Engineer: The target is beta-lactamase HcpC from Moraxella ovis, possibly one domain of it: MYYGGHGVRQDYAQATAWYRKAAEPGHADTQFNLGNMYNNGRGVRQDYAQAMAWYKKAYAQGHAKAAYNIGVFHYNGEGVRQNKSTAKEWFGKTCELGNQDGCDEYRKLNQQGY

The starting nanobody, numbered sequentially along its chain, is: QVQLVESGGGSVQAGGSLRLSCVASGDISSIRYMGWFRQAPGKEREGVAALNTDNGKTYYADSVKGRFTVSLDNAKNTVYLQMNSLKPEDTALYYCAAMRLLTNNVLDPDQYSYWGQGTQVTVSA

The two are predicted to dock like this:
Amino acid sequence: MYYGGHGVRQDYAQATAWYRKAAEPGHADTQFNLGNMYNNGRGVRQDYAQAMAWYKKAYAQGHAKAAYNIGVFHYNGEGVRQNKSTAKEWFGKTCELGNQDGCDEYRKLNQQGY
Amino acid sequence: QVQLVESGGGSVQAGGSLRLSCVASGDISSIRYMGWFRQAPGKEREGVAALNTDNGKTYYADSVKGRFTVSLDNAKNTVYLQMNSLKPEDTALYYCAAMRLLTNNVLDPDQYSYWGQGTQVTVSA
């Protein structure tokens, strides 16, 4: 996604286009990418709560990588109180959606007793 | 919380080789991607090569495919960039980077959270 370049006006226009697309049903990848933008503070003020909200919207449309990133937030306590059992649940949801990274992280936490 | 230290840069004639190293330390257990990025004077930082630290899958910019190889030594927490058949166009400051989250664009520098200080590679014609 285009942000943080020269021409502040053009950067805002790109961000606005992302918001409009993210509001439409079926744009799970756009919602996921917007979550990443809020996580990193690129083109927007960094905000873990906003990142989480956009990831959850993408997850509601079956987006596995979004579910994984929610799991990471719980694992590290980013924007939420750290909770590895909750993280494991999100990695399980990731696994159920067919993403092997989620399956691997679920197994690791399960083996640790979470 | 993650520290990355690059080494191995230097000057070489066109057609030569260099190997860059990046040692990771700190809270590295949940790092999912590590990669190499570069910035030539007056240009934007661009992705060069990266790998998934869990399954070993590698990613390369088209401009370096077949010439550069990225690899990971888990025992030493070190990622390497073997650069062969170097060209003057490869001259840049090379950075090691890492991130915990998944992304659709592994070679996008804006996705990475942790960065080294960089090591200079200069390739003479």
């Amino acid at each position: 996604m285009y942000y943080g370049g020269h021409g502040v006006r053009q950067d805002y226009a790109q961000a606005t286009a992302w918001y409009r697309k993210a509001a439409e049903p079926g744009h799970a990848d756009t919602q996921f990418n917007l979550g990443n933008m809020y996580n990193n503070g690129r083109g927007v003020r960094q905000d873990y709560a906003q990142a989480m909200a956009w990831y959850k919207k993408a997850y509601a449309q079956g987006h596995a990588k979004a579910a994984y990133n929610i799991g990471v937030f719980h694992y590290n306590g980013e924007g939420v109180r750290q909770n590895k059992s909750t993280a494991k649940e999100w990695f399980g949801k990731t696994c159920e959606l067919g993403n092997q990274d989620g399956c691997d992280e679920y197994r690791k936490l399960n083996q640790q007793g979470y | 919380q993650v520290q990355l230290v690059e080494s191995g840069g230097g000057s070489v004639q066109a057609g030569g080789s260099l190997r860059l190293s990046c040692v990771a330390s700190g809270d590295i257990s949940s790092i999912r991607y590590m990669g190499w990025f570069r910035q030539a004077p007056g240009k934007e930082r661009e992705g060069v090569a990266a790998l998934n630290t869990d399954n070993g899958k590698t990613y390369y910019a088209d401009s370096v495919k077949g010439r550069f190889t990225v690899s990971l030594d888990n025992a030493k927490n070190t990622v390497y960039l073997q650069m062969n058949s170097l060209k003057p166009e490869d001259t840049a400051l090379y950075y090691c980077a890492a991130m915990r989250l998944l992304t659709n664009n592994v070679l996008d520098p804006d996705q990475y959270s942790y960065w080294g200080q960089g090591t200079q590679v200069t390739v003479s014609a």

Analyst: Every structure and binding outcome here is computed, not measured.

Engineer: The first trial is p.Ser30Asn in the binder's CDR1, where serine rests against target Tyr75. What happens?

Analyst: Predicted affinity increases, and this becomes the incumbent. Asparagine keeps the Tyr75 contact. Elsewhere, binder Asp54 loses both a salt bridge to target Lys108 and an unfavorable approach to target Glu105, so the cause is unclear.

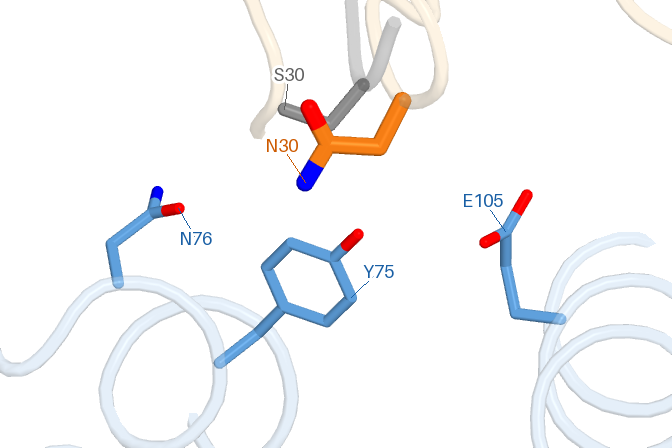
The p.Ser30Asn site with target Tyr75, Asn76 and Glu105, showing the old side chain in gray, the new in orange and target residues in blue. Dashes in these pictures mark polar contacts in a single prediction; the description keeps to bonds found in a majority of the models.

Engineer: In CDR2, Asp54 touches target Asp104 and lies near the like charges of that residue and target Asp101. What does p.Asp54Lys do?

Analyst: It brings a large predicted loss. The pose shifts, and lysine hydrogen-bonds to target Asn40 instead of pairing with those acids. Binder Asn30 also leaves target Tyr75.

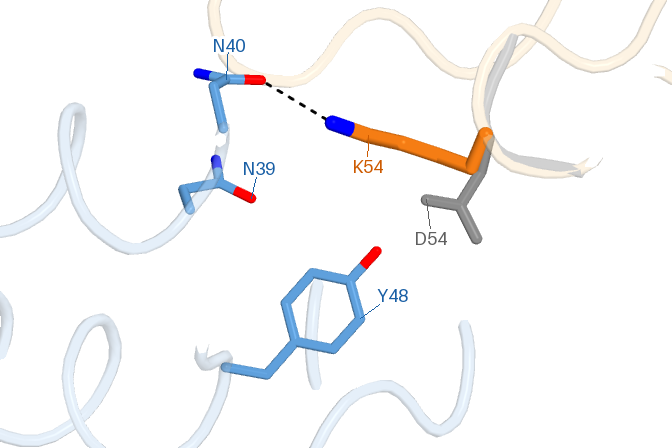
The p.Asp54Lys site with target Asn39, Asn40 and Tyr48, the old binder overlaid on the new pose.

Engineer: And p.Asp54Trp, beside the same two acids?

Analyst: Predicted affinity decreases sharply. Tryptophan lies against target Asp104 and Lys108, while binder Leu102 loses touch with target Asp101. A bulky ring probably suits this charged surface poorly.

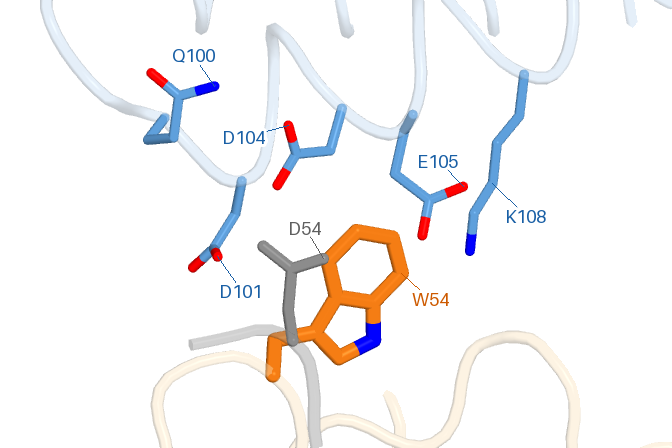
The p.Asp54Trp site with target Asp101, Asp104 and Lys108.

Engineer: What about a small nonpolar replacement there, p.Asp54Val?

Analyst: That is a predicted loss, though a milder one. Valine finds no stable partner, suggesting that removing the negative charge is not enough.

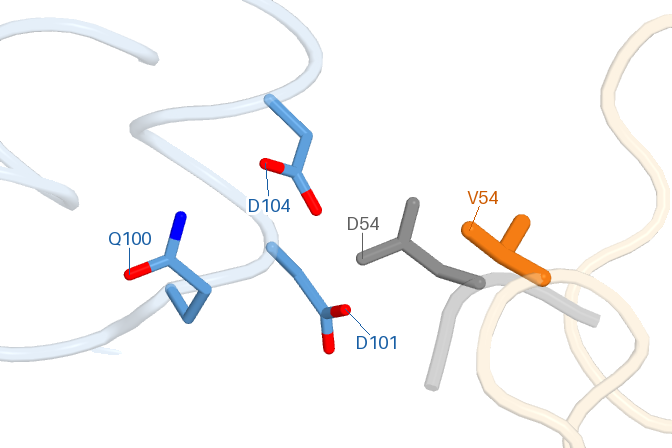
The p.Asp54Val site with target Gln100, Asp101 and Asp104.

Engineer: Next is p.Asn30Lys + p.Asp108Glu + p.Asp110Ser. Asn30 touches target Tyr75, both CDR3 aspartates form salt bridges with target Arg42, and Asp110's backbone bonds to target Asn40.

Analyst: Predicted affinity falls steeply. Lys30 still touches Tyr75, and Ser110 retains the backbone bond and contact with Arg42, but Glu108 has no lasting partner. Losing both salt bridges is a plausible cause, though no mutation is isolated.

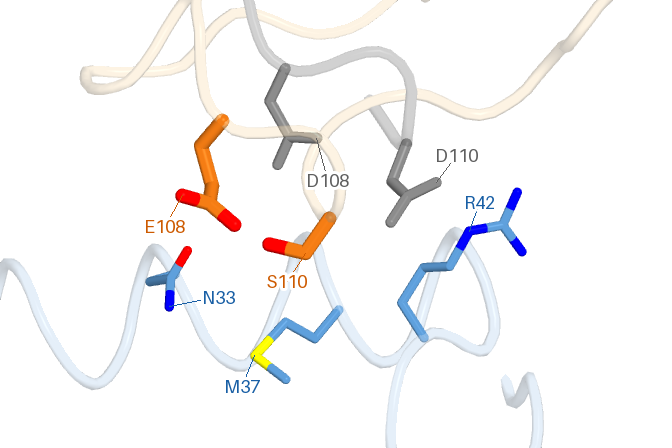
The p.Asp110Ser and p.Asp108Glu sites with target Asn33, Met37 and Arg42.

Engineer: Consider p.Leu101Lys + p.Leu102Ala + p.Thr103Glu in CDR3. Leu101 nestles against target Asn39, Asn69, Val72 and Phe73. Leu102 meets target Lys65, Tyr68 and Asp101, with a backbone bond to Asn69. Thr103 grazes target Phe32, Asn36 and Lys65.

Analyst: The predicted loss is large, and no reliable binding arrangement emerges. Removing two leucines may strip away the interface's nonpolar core, but the three effects cannot be separated.

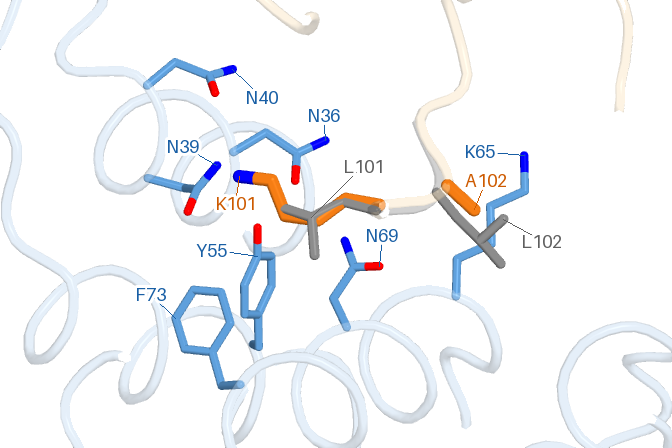
The p.Leu101Lys and p.Leu102Ala sites with target Asn39, Lys65, Asn69 and Phe73, the variant overlaid on the earlier pose.

Engineer: How does p.Asn30Met fare, at the contact with target Tyr75?

Analyst: Predicted affinity is essentially unchanged, so the incumbent stays. Methionine keeps Tyr75 and also reaches target Glu105, while binder Asp54 loses contact with target Asp104. This position seems to tolerate a longer neutral chain.

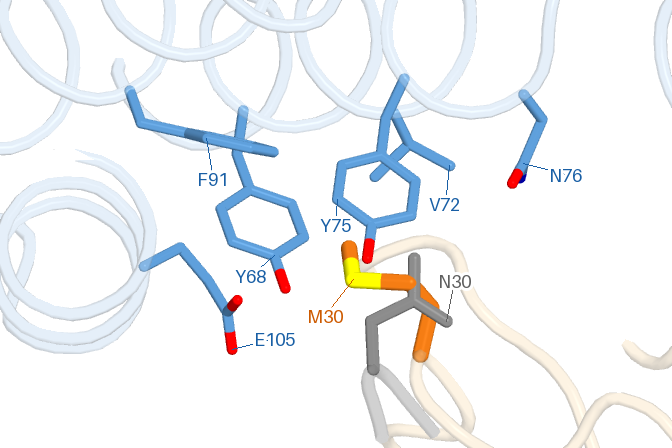
The p.Asn30Met site with target Tyr75, Asn76 and Glu105.

Engineer: Arg100 in CDR3 leans on target Val72. What comes of p.Arg100Leu?

Analyst: A large predicted loss. Leucine still touches Val72, but binder Asn104 loses its hydrogen bond to target Asp29, and binder Asp54 its contact with target Asp104. Arginine may help shape the loop, since the local contact explains little.

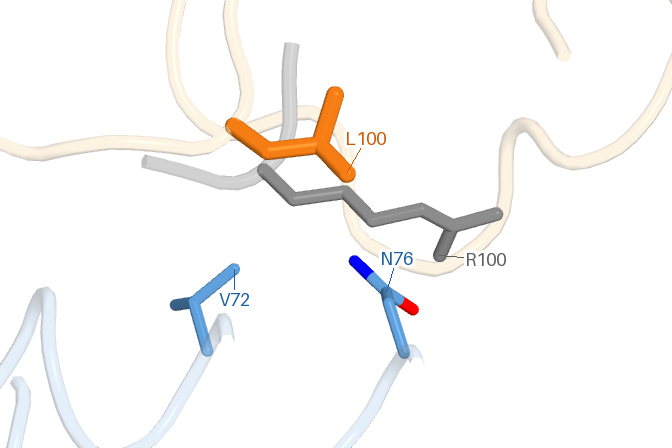
The p.Arg100Leu site with target Val72 and Asn76.

Engineer: Now p.Asn52Tyr + p.Asp54Pro + p.Leu102Arg. Asn52 in CDR2 brushes target Asp101, Asp54 touches target Asp104, and Leu102 lies against target Lys65, Tyr68 and Asp101.

Analyst: Predicted affinity decreases greatly, and the binder sits differently. Arg102 contacts target Asn76 and bonds to it through the backbone, while Tyr52 and Pro54 only skim target Glu78 and Tyr48, respectively. The original fit appears disrupted, with no single mutation identifiable as the cause.

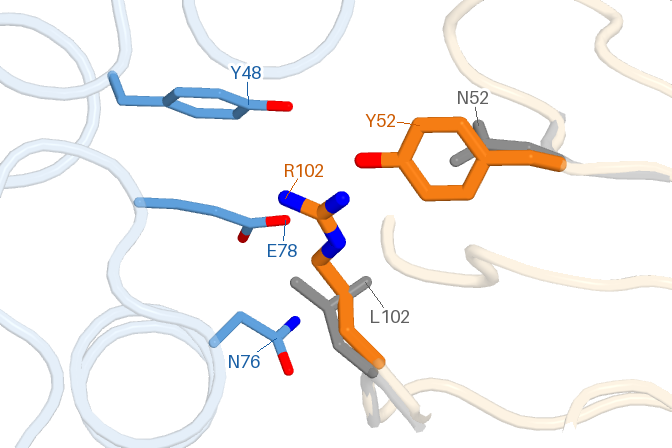
The p.Leu102Arg and p.Asn52Tyr sites with target Tyr48, Asn76 and Glu78, the old binder overlaid on the new pose.

Engineer: In the incumbent, CDR3's Gln111 hydrogen-bonds to target Asn40. What about p.Gln111Asn?

Analyst: The result is a large predicted loss. Asparagine, one carbon shorter, hardly reaches Asn40, so length probably matters. Binder Arg32 also loses its salt bridge to target Asp101, though binder Asp54 regains one with target Lys108.

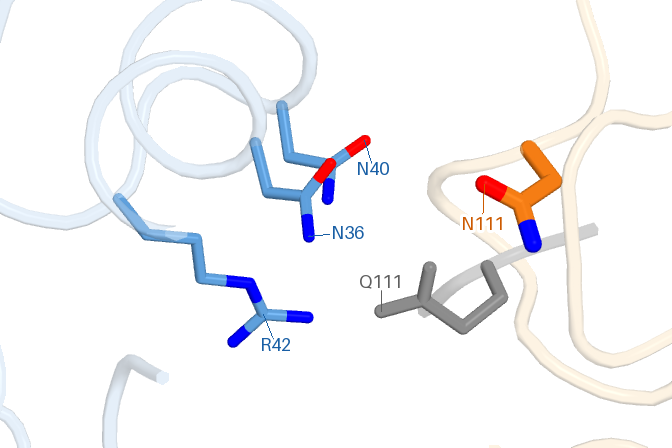
The p.Gln111Asn site with target Asn36, Asn40 and Arg42.

Engineer: Take p.Asn52Gln + p.Thr103Asp + p.Asp108Tyr. Asn52 lightly touches target Asp101, Thr103 grazes target Phe32, Asn36 and Lys65, and Asp108 pairs with target Arg42.

Analyst: Predicted affinity decreases. Gln52 hydrogen-bonds to Asp101, and Asp103 to Asn36 and, through its backbone, Lys65. Tyr108 gives up the salt bridge and just brushes target Tyr3. That sacrifice may outweigh the added bonds.

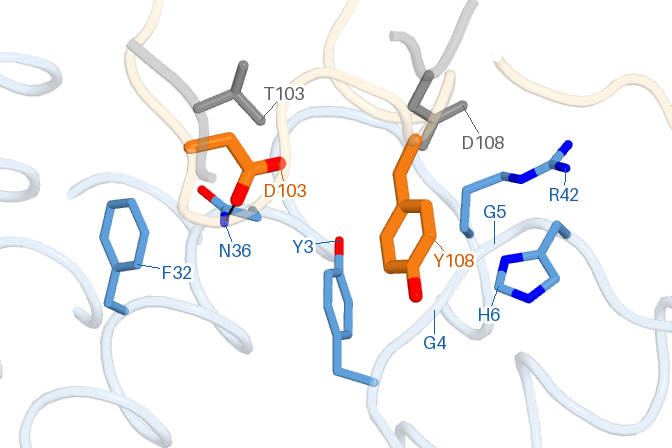
The p.Thr103Asp and p.Asp108Tyr sites with target Tyr3, Phe32, Asn36 and Arg42.

Engineer: Next is p.Asp54Asn + p.Leu102Met + p.Thr103Ser. Asp54 faces target Asp101 and Asp104, Leu102 meets target Lys65, Tyr68, Asn69 and Asp101, and Thr103 grazes target Phe32, Asn36 and Lys65.

Analyst: This is a predicted gain and becomes the incumbent. Asn54 hydrogen-bonds to both acids, as an amide can donate bonds where a carboxylate is repelled. Met102 keeps leucine's contacts, adding target Asn99 and a backbone bond to Asn36. Ser103 remains peripheral, and binder Arg32 loses its salt bridge to target Asp101. The amide and methionine both plausibly help, but credit belongs to the set.

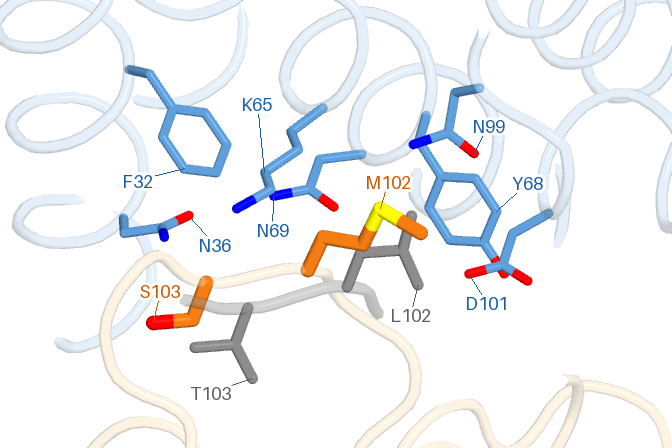
The p.Leu102Met and p.Thr103Ser sites with target Asn36, Lys65, Tyr68, Asn99 and Asp101.

Engineer: What does p.Leu101His do among target Asn39, Asn69, Val72 and Phe73?

Analyst: Predicted affinity drops sharply, leaving no trustworthy pose. A flat, polar ring probably cannot reproduce leucine's fit against valine and phenylalanine.

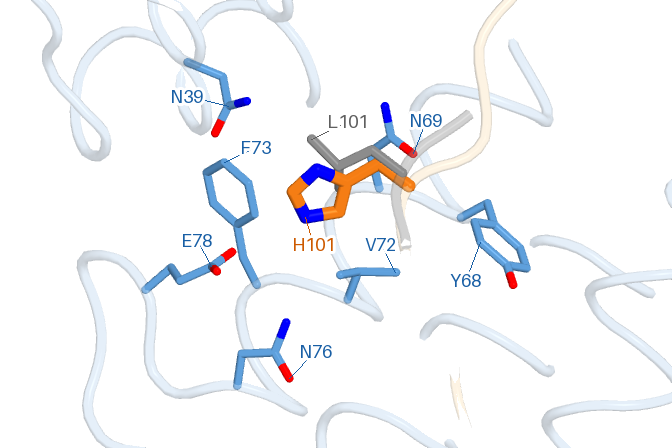
The p.Leu101His site with target Asn39, Asn69, Val72 and Phe73, the variant overlaid on the earlier pose.

Engineer: Asn52 now hydrogen-bonds to target Asp101. How does p.Asn52Tyr do alone?

Analyst: It gives a large predicted loss. Tyrosine also bonds to Asp101 and presses against it, but binder Asn54 loses its packing there and binder Met102 loses target Asn99. The ring may crowd its neighbors.

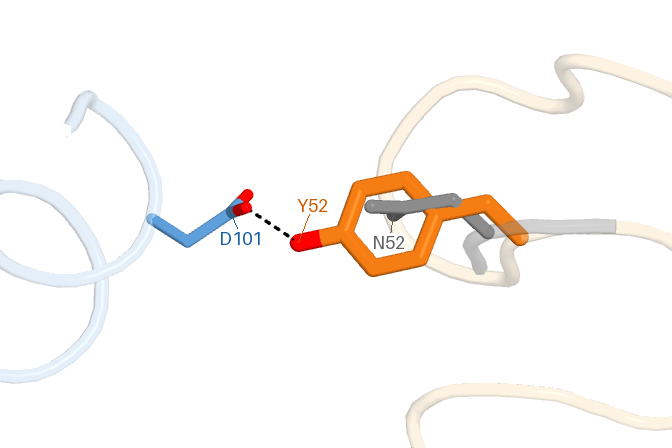
The p.Asn52Tyr site with target Asp101.

Engineer: And p.Asn55Ser in CDR2, where asparagine only skims target Asp101?

Analyst: Predicted affinity increases, making this the incumbent. Serine is just as marginal a contact. Binder Asn30 gains a hydrogen bond to target Asn76, while binder Asn54 packs less against Asp101. Any benefit seems indirect.

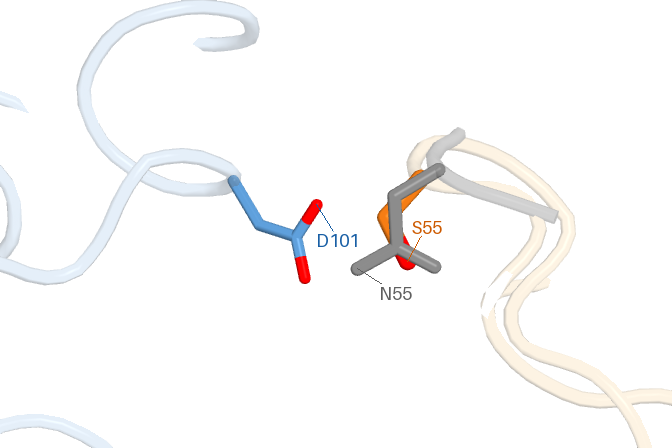
The p.Asn55Ser site with target Asp101.

Engineer: What about p.Leu101Pro, again amid target Asn39, Asn69, Val72 and Phe73?

Analyst: The predicted loss is large, and the binder cannot be placed with confidence. Proline is nonpolar, but it lacks leucine's reach and constrains the backbone, either of which could spoil the fit.

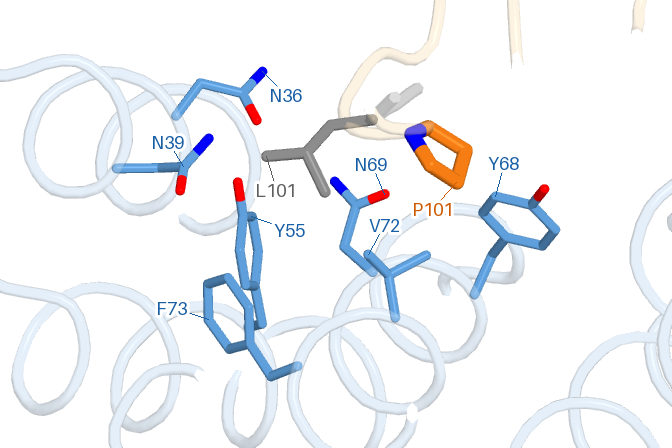
The p.Leu101Pro site with target Asn39, Asn69, Val72 and Phe73.

Engineer: Now p.Ser29Thr + p.Arg32Gly + p.Leu101Gln. In CDR1, Ser29 brushes target Tyr75, while Arg32 bonds to target Tyr68 and pairs with Glu105, near the like charge of Lys108. Leu101 occupies its usual site.

Analyst: Predicted affinity decreases steeply. Thr29 bonds to Tyr75, but Gly32 holds nothing. Gln101 bonds to target Asn69 and touches Val72, abandoning Asn39 and Phe73. Binder Asn54 swaps its acid partners for target Glu105 and Lys108. The new bonds probably cannot replace the lost salt bridge and packing.

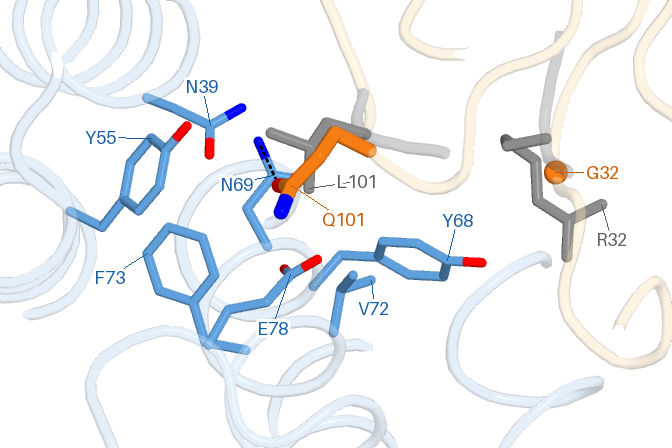
The p.Leu101Gln and p.Arg32Gly sites with target Asn39, Tyr68, Asn69, Val72 and Phe73.

Engineer: How about p.Asn30Ser + p.Arg32Thr + p.Asp110Phe? Asn30 contacts target Tyr75 and Asn76, Arg32 holds target Tyr68 and Glu105, and Asp110 holds target Asn40 and Arg42.

Analyst: A large predicted loss follows. Ser30 keeps only Tyr75, and Thr32 only Tyr68. Phe110 retains the backbone bond and rests on Arg42, but cannot pair with its charge. Binder Asp108 picks up a salt bridge to Arg42, apparently too little to compensate, though the mutations' individual effects are unknown.

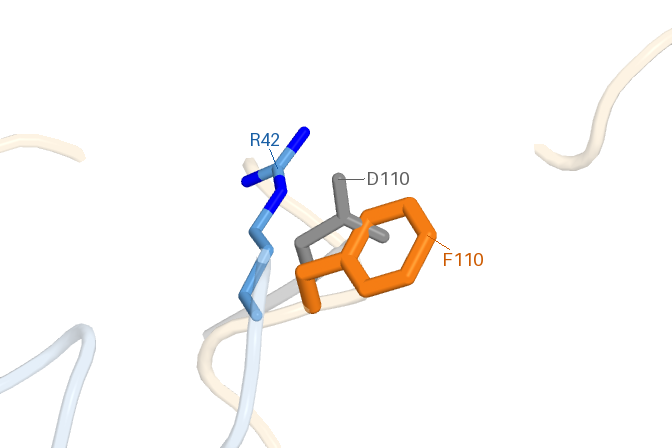
The p.Asp110Phe site with target Arg42.

Engineer: Ser103 lightly touches target Phe32, Asn36 and Lys65. What does p.Ser103Ile do?

Analyst: Predicted affinity decreases. Isoleucine's backbone bonds to Lys65, but binder Met102 loses its bond to Asn36 and its contact with target Asn99. The added bulk may nudge the loop out of place.

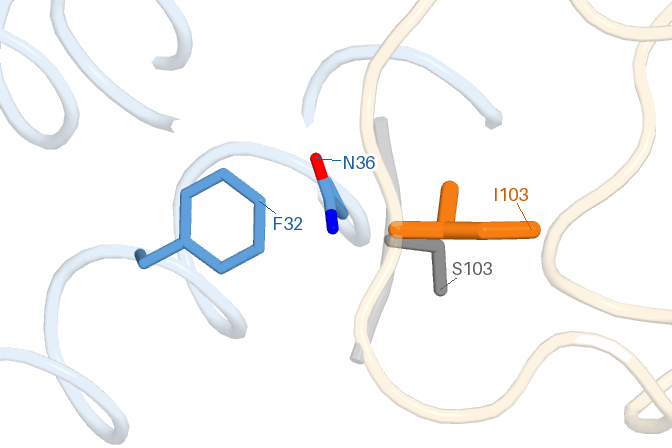
The p.Ser103Ile site with target Phe32 and Asn36.

Engineer: Which design is best overall?

Analyst: The incumbent, carrying p.Ser30Asn + p.Asp54Asn + p.Asn55Ser + p.Leu102Met + p.Thr103Ser, shows a large predicted gain over the start and a confidently modelled interface. Its sequence is: QVQLVESGGGSVQAGGSLRLSCVASGDISNIRYMGWFRQAPGKEREGVAALNTNSGKTYYADSVKGRFTVSLDNAKNTVYLQMNSLKPEDTALYYCAAMRLMSNNVLDPDQYSYWGQGTQVTVSA

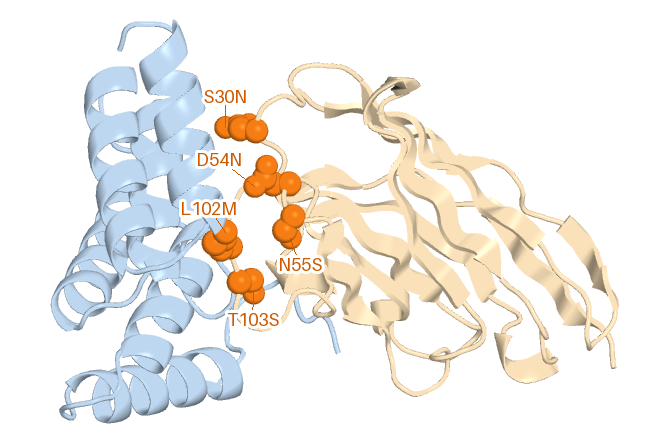
The whole final complex, with the target pale blue, the binder pale orange and side chains that differ from the start as orange spheres.

Engineer: What does this target want from a binder?

Analyst: The predictions favor a nonpolar CDR3 center, with binder Leu101 against target Val72 and Phe73, and Met102 along target Lys65, Tyr68 and Asn99. Around it, they favor polar partners. Binder Asn52 and Asn54 offer compact amides to target Asp101, with Asn54 also reaching Asp104. Binder Asn30 meets target Tyr75 and Asn76, and binder Asn104 bonds to target Asp29, Asn33 and Lys65. Binder Arg32 pairs with target Glu105 and binder Asp110 with target Arg42, though both were changed only in combinations. Small serines suit binder positions 55 and 103.

The predictions argue against replacing binder Leu101 or Arg100, shortening Gln111, putting large aromatics at 52 or 54, placing lysine at 54, or trading away the salt bridges to target Arg42 and Glu105 for extra hydrogen bonds.